# Nanobody design against a WYL domain-containing protein from Bacillales

Target sequence: MRGILQRALLQHTPIEIIYMSQNGVLTQRNIQVLEIQETTIKAYCLLRNKKRTFKIDSILSAAVPRNKGVVKFAN

Starting nanobody, numbered sequentially like the target: QVQLQESGGGLVQAGGSLRLSCAASGSTSDIIFVGWYRQAPGKEREQVAGITSRGKTVYADSVKGRFTISRDNDTVYLQMNSLKPEDTAVYYCAAADKYARGGYTLANYWGQGTQVTVSS

This is the structural model for those sequences.
Amino acid sequence: MRGILQRALLQHTPIEIIYMSQNGVLTQRNIQVLEIQETTIKAYCLLRNKKRTFKIDSILSAAVPRNKGVVKFAN
Amino acid sequence: QVQLQESGGGLVQAGGSLRLSCAASGSTSDIIFVGWYRQAPGKEREQVAGITSRGKTVYADSVKGRFTISRDNDTVYLQMNSLKPEDTAVYYCAAADKYARGGYTLANYWGQGTQVTVSS
């Protein structure tokens, strides 16, 4: 997990994450990593155009976007 | 492909306990989240509890302090204590894998459900 986040930070590239909210809701998000801390990251959430803090233990999946500009969501 | 099989449902008196099991088989190594959901007649299905592949848990407010989700290998358990008649429902196990790509509905695999009935 930290390796893909570190590469995204250094390369200034967006990544796709699956994130679990405090309510247990799973969402897919495109983010640009801005800062990596011990238990959290700060990132720009491209959908909401806002900076957010994400808990690393709530990031369930991270991957390089396969279809840039055409993101497919699970059914 | 992942198959989920629930077990452990039944009839119990209010204040009693049940332990539900969700056994996963198939391509289970890619599972990132397993959740328990319930649906009472005439109501929408709701998430009760969930556990991530790293062991982080979440609970609905209505069950906090009474229900505990846990995992042992490919089996996820829901310990249900201090049961109330309002907990009567069909309970479903559902899972998401790391290949899930979507908005707000990412659970890809569903079990057939197990009935829990809590009598007053």

All structures and binding effects here are inferred by computation, not observed in experiments.

## Round 1: I32->L, F33->S, T52->L

In the binder's CDR1, I32 rests on target I18 and L60, and F33 on target M20 and L26. T52 in CDR2 lies against target M20 and L60.

As modelled, these changes are a large loss for binding. No reliable pose emerges. Removing an aromatic ring while reshaping two other side chains probably spoils the hydrophobic fit, though no one change can be blamed. The starting design remains the baseline.

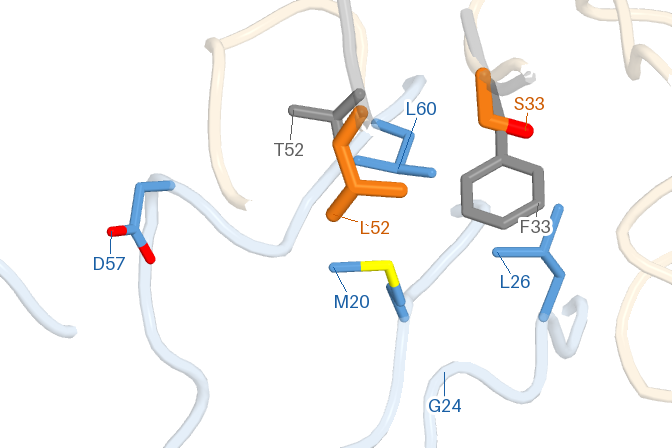
T52->L and F33->S laid onto the baseline pose near target M20, L26 and L60, with old side chains gray, new ones orange and target residues blue. Here and below, any dashes link polar atoms that lie close in one sampled model; the text counts only contacts that most of the models share.

## Round 2: K98->D

Binder K98, in CDR3, only grazes target I18 and S61.

Modeling suggests that, upon K98->D, the binder loses affinity. The variant has no dependable placement. Lysine's faint contacts do not explain this, but a short, negative side chain may suit the loop or the nearby target surface poorly.

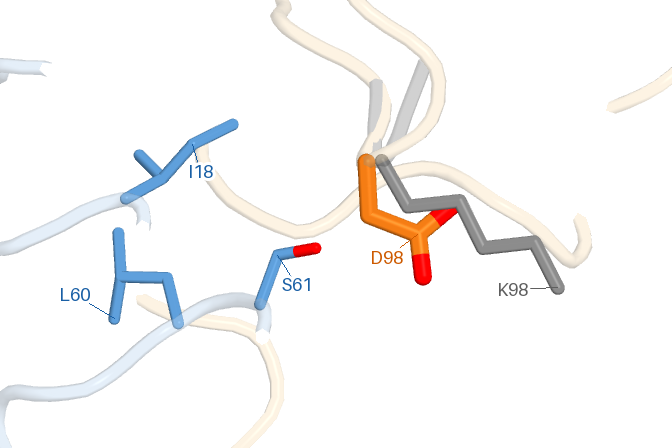
K98->D laid onto the baseline pose near target I18, L60 and S61.

## Round 3: V58->I, K98->S, T105->S

Binder V58, in CDR2, sits against target M20 and G24. In CDR3, K98 brushes target I18 and S61, while T105 makes no lasting contact.

With these changes present, the binder's hold is predicted to loosen. Its position becomes uncertain. The extra carbon at 58 may crowd the target, but either serine could also be responsible.

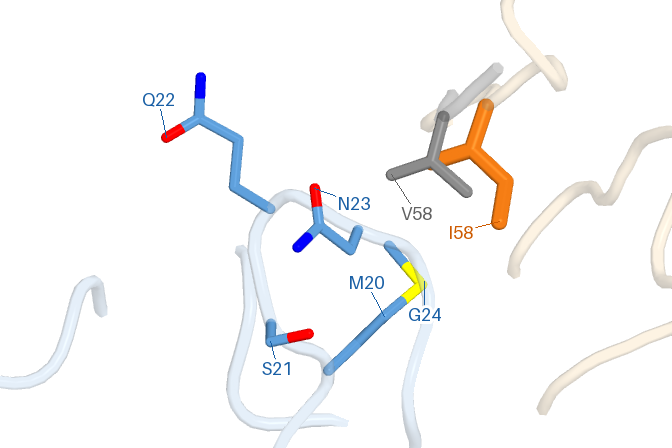
V58->I beside target M20 through G24.

## Round 4: I32->W, R54->W, R101->E

Binder I32 covers target I18 and L60. R54 in CDR2 hydrogen-bonds to the backbone of target I56, and R101 in CDR3 forms a salt bridge with target E16.

If these changes are made, predicted binding is severely compromised. No clear binding mode remains. Glutamate would put like charges where the salt bridge was, and the tryptophans may not fit, but these effects cannot be separated.

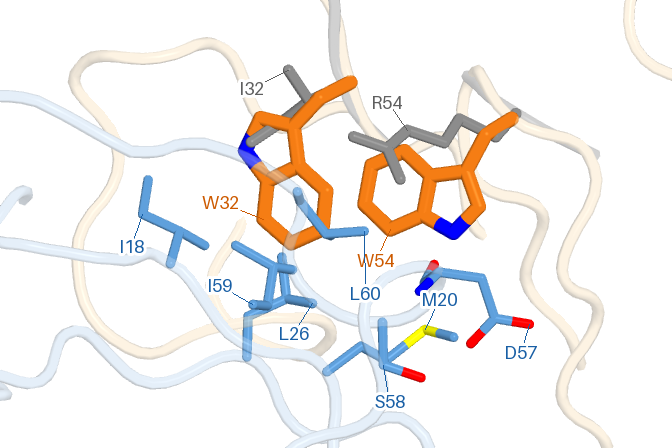
R54->W and I32->W laid onto the baseline pose near target I18, M20, D57 and L60.

## Round 5: I32->V, K98->R, Y104->S

Binder I32 contacts target I18 and L60. In CDR3, K98 skims target I18 and S61, and Y104 skims target V25, L26 and T27.

With these changes included, the binder is expected to track the baseline closely. V32 keeps only target L60, R98 lightly touches target I18, S61 and R66, and S104 has no steady partner. Conservative swaps and the loss of a marginal ring appear tolerable together. None is carried forward.

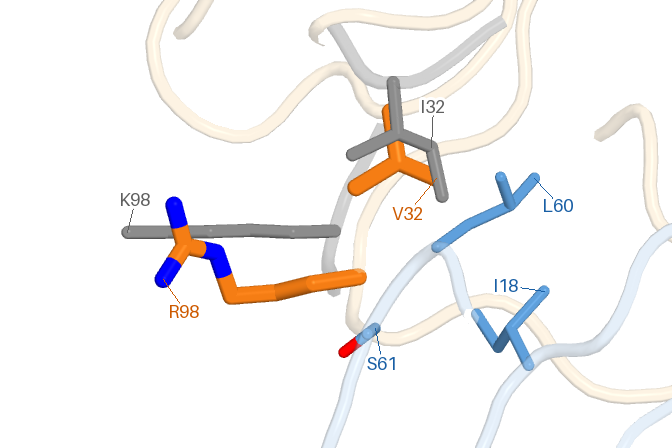
I32->V and K98->R beside target I18, L60 and S61.

## Round 6: G103->W

Binder G103, in CDR3, makes glancing contact with target T27 and Q28.

For predicted binding, G103->W against the baseline is a tie. Tryptophan only brushes target L26, T27 and Q28, so it seems to find room without burying much surface. Glycine stays.

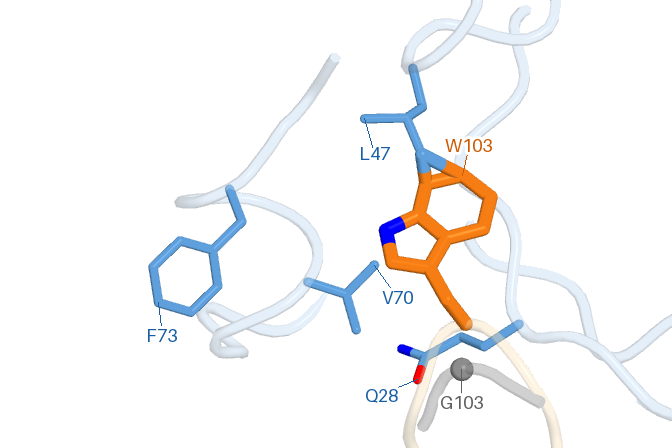
G103->W near target Q28, L47, V70 and F73.

## Round 7: F33->Y, R54->L, R101->V

Binder F33 lies on target M20 and L26, R54 bonds to the target I56 backbone, and R101 pairs with target E16.

By prediction, this combination is a major setback for binding. The complex cannot be modelled reliably. Both arginines' polar interactions become impossible and a hydroxyl is added at a hydrophobic patch; any of these could contribute.

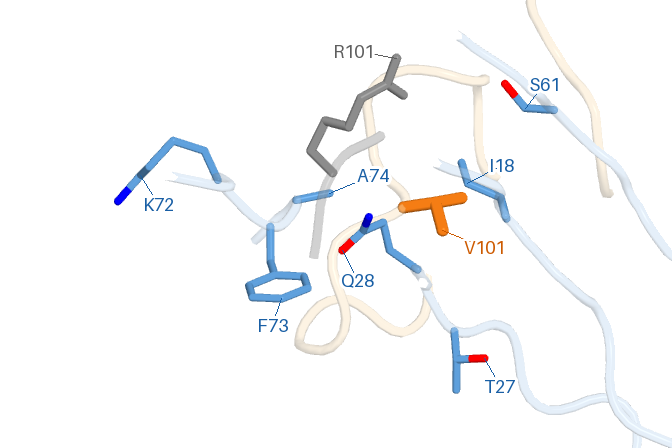
R101->V laid onto the baseline pose near target I18, Q28, S61 and F73.

## Round 8: K56->R, K98->S, N108->D

Binder K56, in CDR2, rests on target M20 and D57, forms a salt bridge with D57 and hydrogen-bonds to target S58, close to the like-charged target K55. In CDR3, K98 grazes target I18 and S61, and N108 has no regular contact.

Modeling suggests that the binder loses affinity with these changes. It settles into no clear pose. Arginine keeps the charge but may miss lysine's geometry. K98->S, shared with round 3, and the new acid are also possible causes.

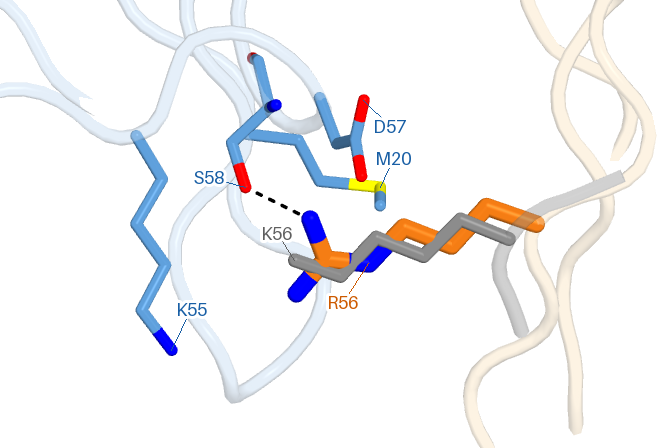
K56->R beside target M20, K55, D57 and S58.

## Round 9: V58->L

Binder V58 nestles against target M20 and G24.

Provided V58->L is present, the binder's hold is expected to loosen sharply. No trustworthy pose is found. Leucine is just as hydrophobic, so the likely problem is too little room, which also fits the result with isoleucine in round 3.

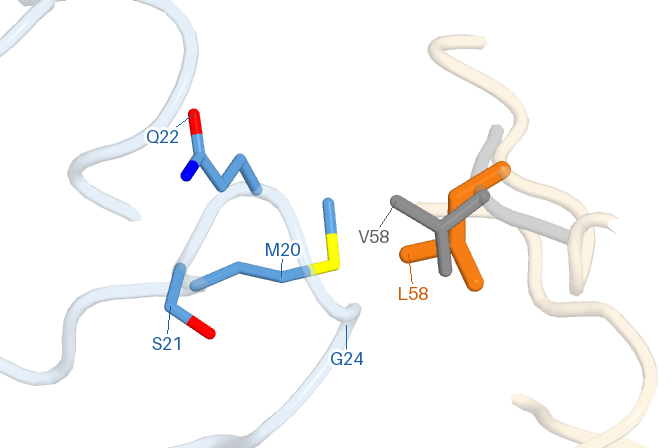
V58->L beside target M20, S21, Q22 and G24.

## Round 10: T52->N

Binder T52 sits on target M20 and L60.

If T52->N is made, modelled binding suffers badly. The variant cannot be placed with confidence. Threonine's compact shape and methyl group probably suit these nonpolar neighbors better than an amide does. The longer leucine of round 1 may also have fitted poorly.

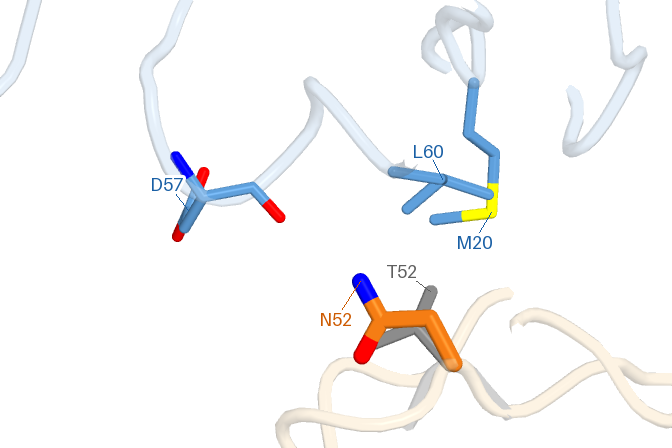
T52->N laid onto the baseline pose near target M20, D57 and L60.

## Round 11: G103->N

Binder G103 lightly touches target T27 and Q28.

With G103->N included, the binder is predicted to keep pace with the baseline. Asparagine only grazes target Q28. Since tryptophan is also neutral, this position is probably peripheral, and glycine stays.

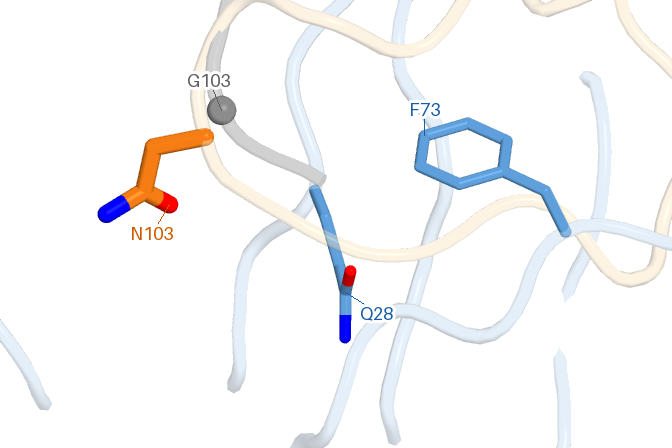
G103->N near target Q28 and F73.

## Round 12: G102->N

Binder G102, in CDR3, brushes target Q28 and K72.

Between G102->N and the baseline, computed binding is about even. N102 keeps a faint contact with target Q28, and binder K56 is no longer close to target K55. A modest, neutral side chain seems to fit without adding anything, and it is not kept.

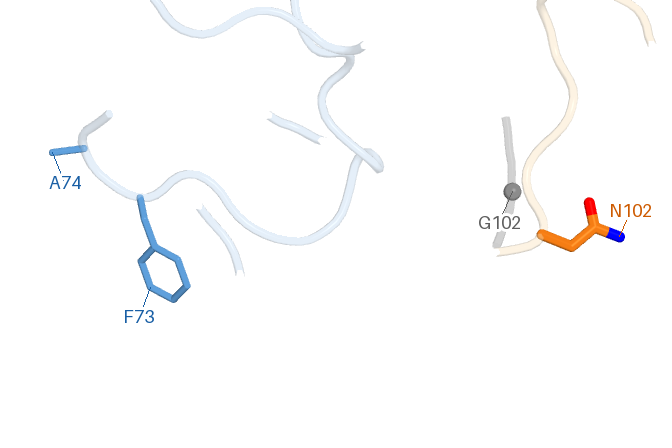
G102->N near target F73 and A74.

## Round 13: G102->D

The same binder glycine skims target Q28 and K72.

In the model, G102->D is a loss for binding. The pose becomes uncertain. Aspartate is about the size of the tolerated asparagine, which points to its charge, although the contacts do not show why that would hurt.

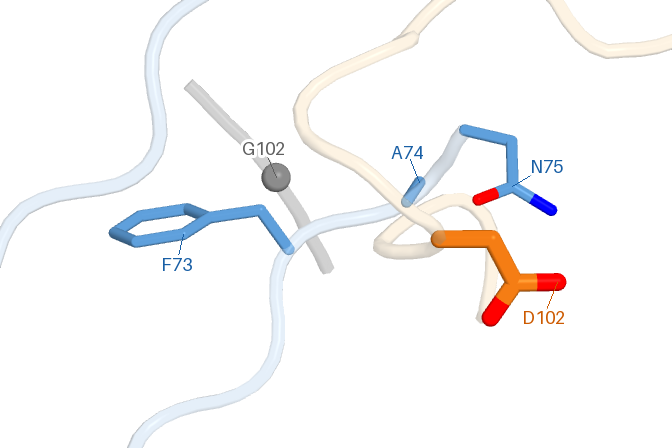
G102->D laid onto the baseline pose near target F73, A74 and N75.

## Round 14: G102->W

Binder G102 again starts with slight contacts to target Q28 and K72.

Modeling suggests that affinity falls upon G102->W. No convincing placement results. The large ring may crowd the target or distort the loop, so this position appears less permissive than binder 103.

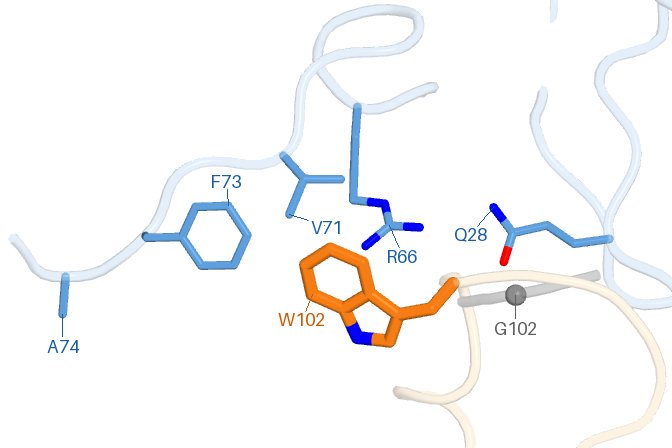
G102->W near target Q28, R66, V71 and F73.

## Round 15: R54->S

Binder R54 donates a hydrogen bond to the backbone of target I56.

With R54->S present, the binder's grip is predicted to hold. Serine makes no steady contact, and binder K56 is no longer near target K55. The hydrogen bond seems dispensable, so its loss alone probably does not explain rounds 4 and 7. The baseline keeps R54.

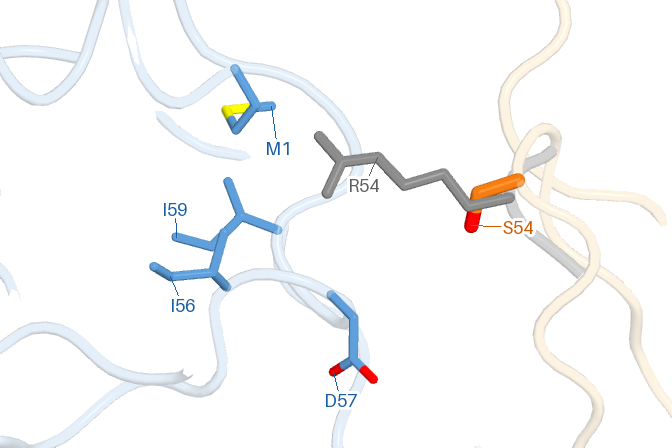
R54->S near target M1, I56, D57 and I59.

## Round 16: R101->I

Binder R101 forms a salt bridge with target E16.

If R101->I is made, binding is expected to be compromised. The variant lacks a dependable pose. Isoleucine cannot pair with glutamate, suggesting that the bridge helps anchor this version of CDR3, in keeping with rounds 4 and 7.

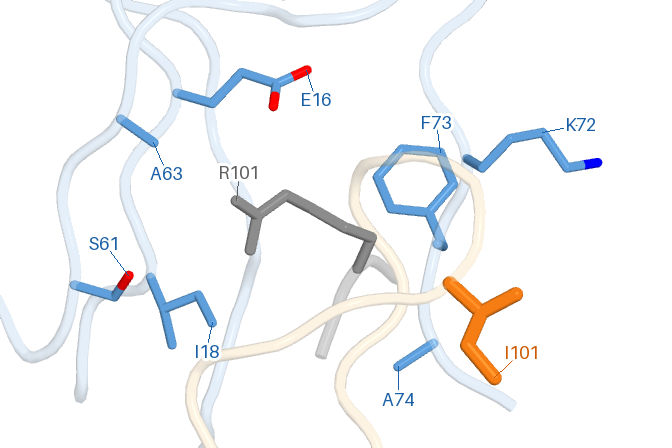
R101->I laid onto the baseline pose near target E16, I18, S61 and A63.

## Round 17: A100->F

Binder A100, in CDR3, just reaches target I18.

As long as A100->F is included, the binder is predicted to outbind the baseline. F100 lies against target I18 and L26, probably covering hydrophobic strand surface that alanine leaves open. Binder L106 gives up its contact with target L26, and binder K56 is no longer close to target K55. This variant becomes the baseline.

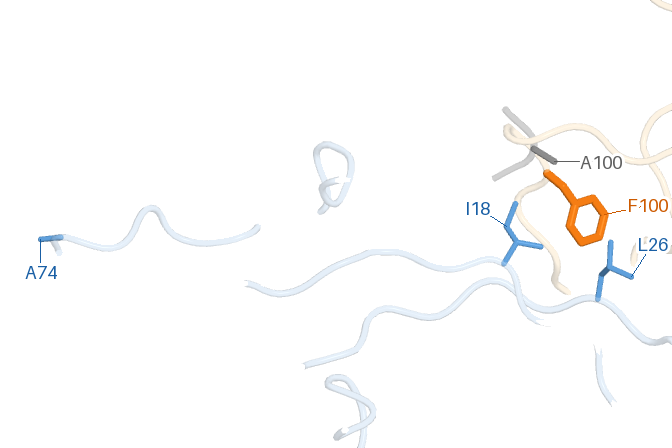
A100->F beside target I18, L26 and A74.

## Round 18: K98->R, L106->I, A107->L

In the F100 baseline, binder K98 grazes target I18, S61 and R66. L106 and A107, also in CDR3, have no steady target contact.

Against the baseline, the predicted binding advantage goes to the variant by a wide margin. R98 makes a backbone hydrogen bond with target S61, I106 rests on target I18, L26, T27 and Q28, and L107 brushes target L26. Binder F33 gains target L60, and F100 gains target E16 and I17. Binder R101 loses both its salt bridge with target E16 and its proximity to the like-charged target R66.

CDR3 appears to reseat itself, with broader packing making up for the bridge. No single change can take the credit, and K98->R was part of a neutral set in round 5. All three are carried forward.

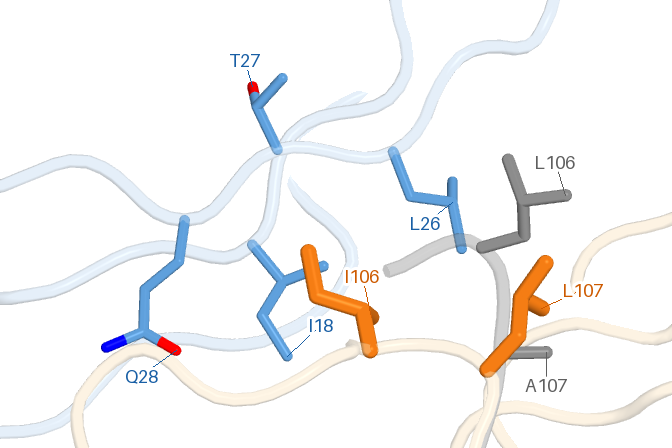
L106->I and A107->L beside target I18, L26, T27 and Q28, with the earlier binder laid onto the variant's pose.

## The best design and what the target wants

The best design carries K98->R, A100->F, L106->I and A107->L. It has a confidently modelled interface and is predicted to bind far better than the start.

Final sequence: QVQLQESGGGLVQAGGSLRLSCAASGSTSDIIFVGWYRQAPGKEREQVAGITSRGKTVYADSVKGRFTISRDNDTVYLQMNSLKPEDTAVYYCAAADRYFRGGYTILNYWGQGTQVTVSS

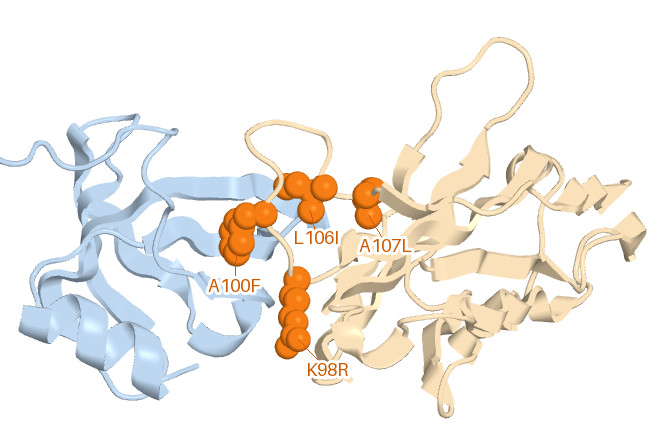
The whole final complex, with the target pale blue, the binder pale orange and side chains that differ from the start as orange spheres.

The predictions favor close-fitting nonpolar cover of target I18, M20, L26 and L60. Binder I32 and F33 supply part of it, alongside compact T52 and V58. In CDR3, they favor an aromatic ring at 100, which finally spans target E16 to I18, Q28 and S61 to A63. They also favor aliphatic I106 and L107 together with R98.

Polar contacts frame this patch. Binder K56 engages target D57 and S58, framework Q47 bonds to the target G24 backbone, and R98 bonds to target S61, though none of these bonds is tested in isolation. Binder R101 seems to matter in the starting loop, but its salt bridge is absent from the best design. Binder positions 54 and 103 tolerate the single changes tried.

The predictions argue against asparagine at binder 52, extra bulk at 58, aspartate at 98 or 102, tryptophan at 102 and, at least in the starting loop, a nonpolar replacement for R101.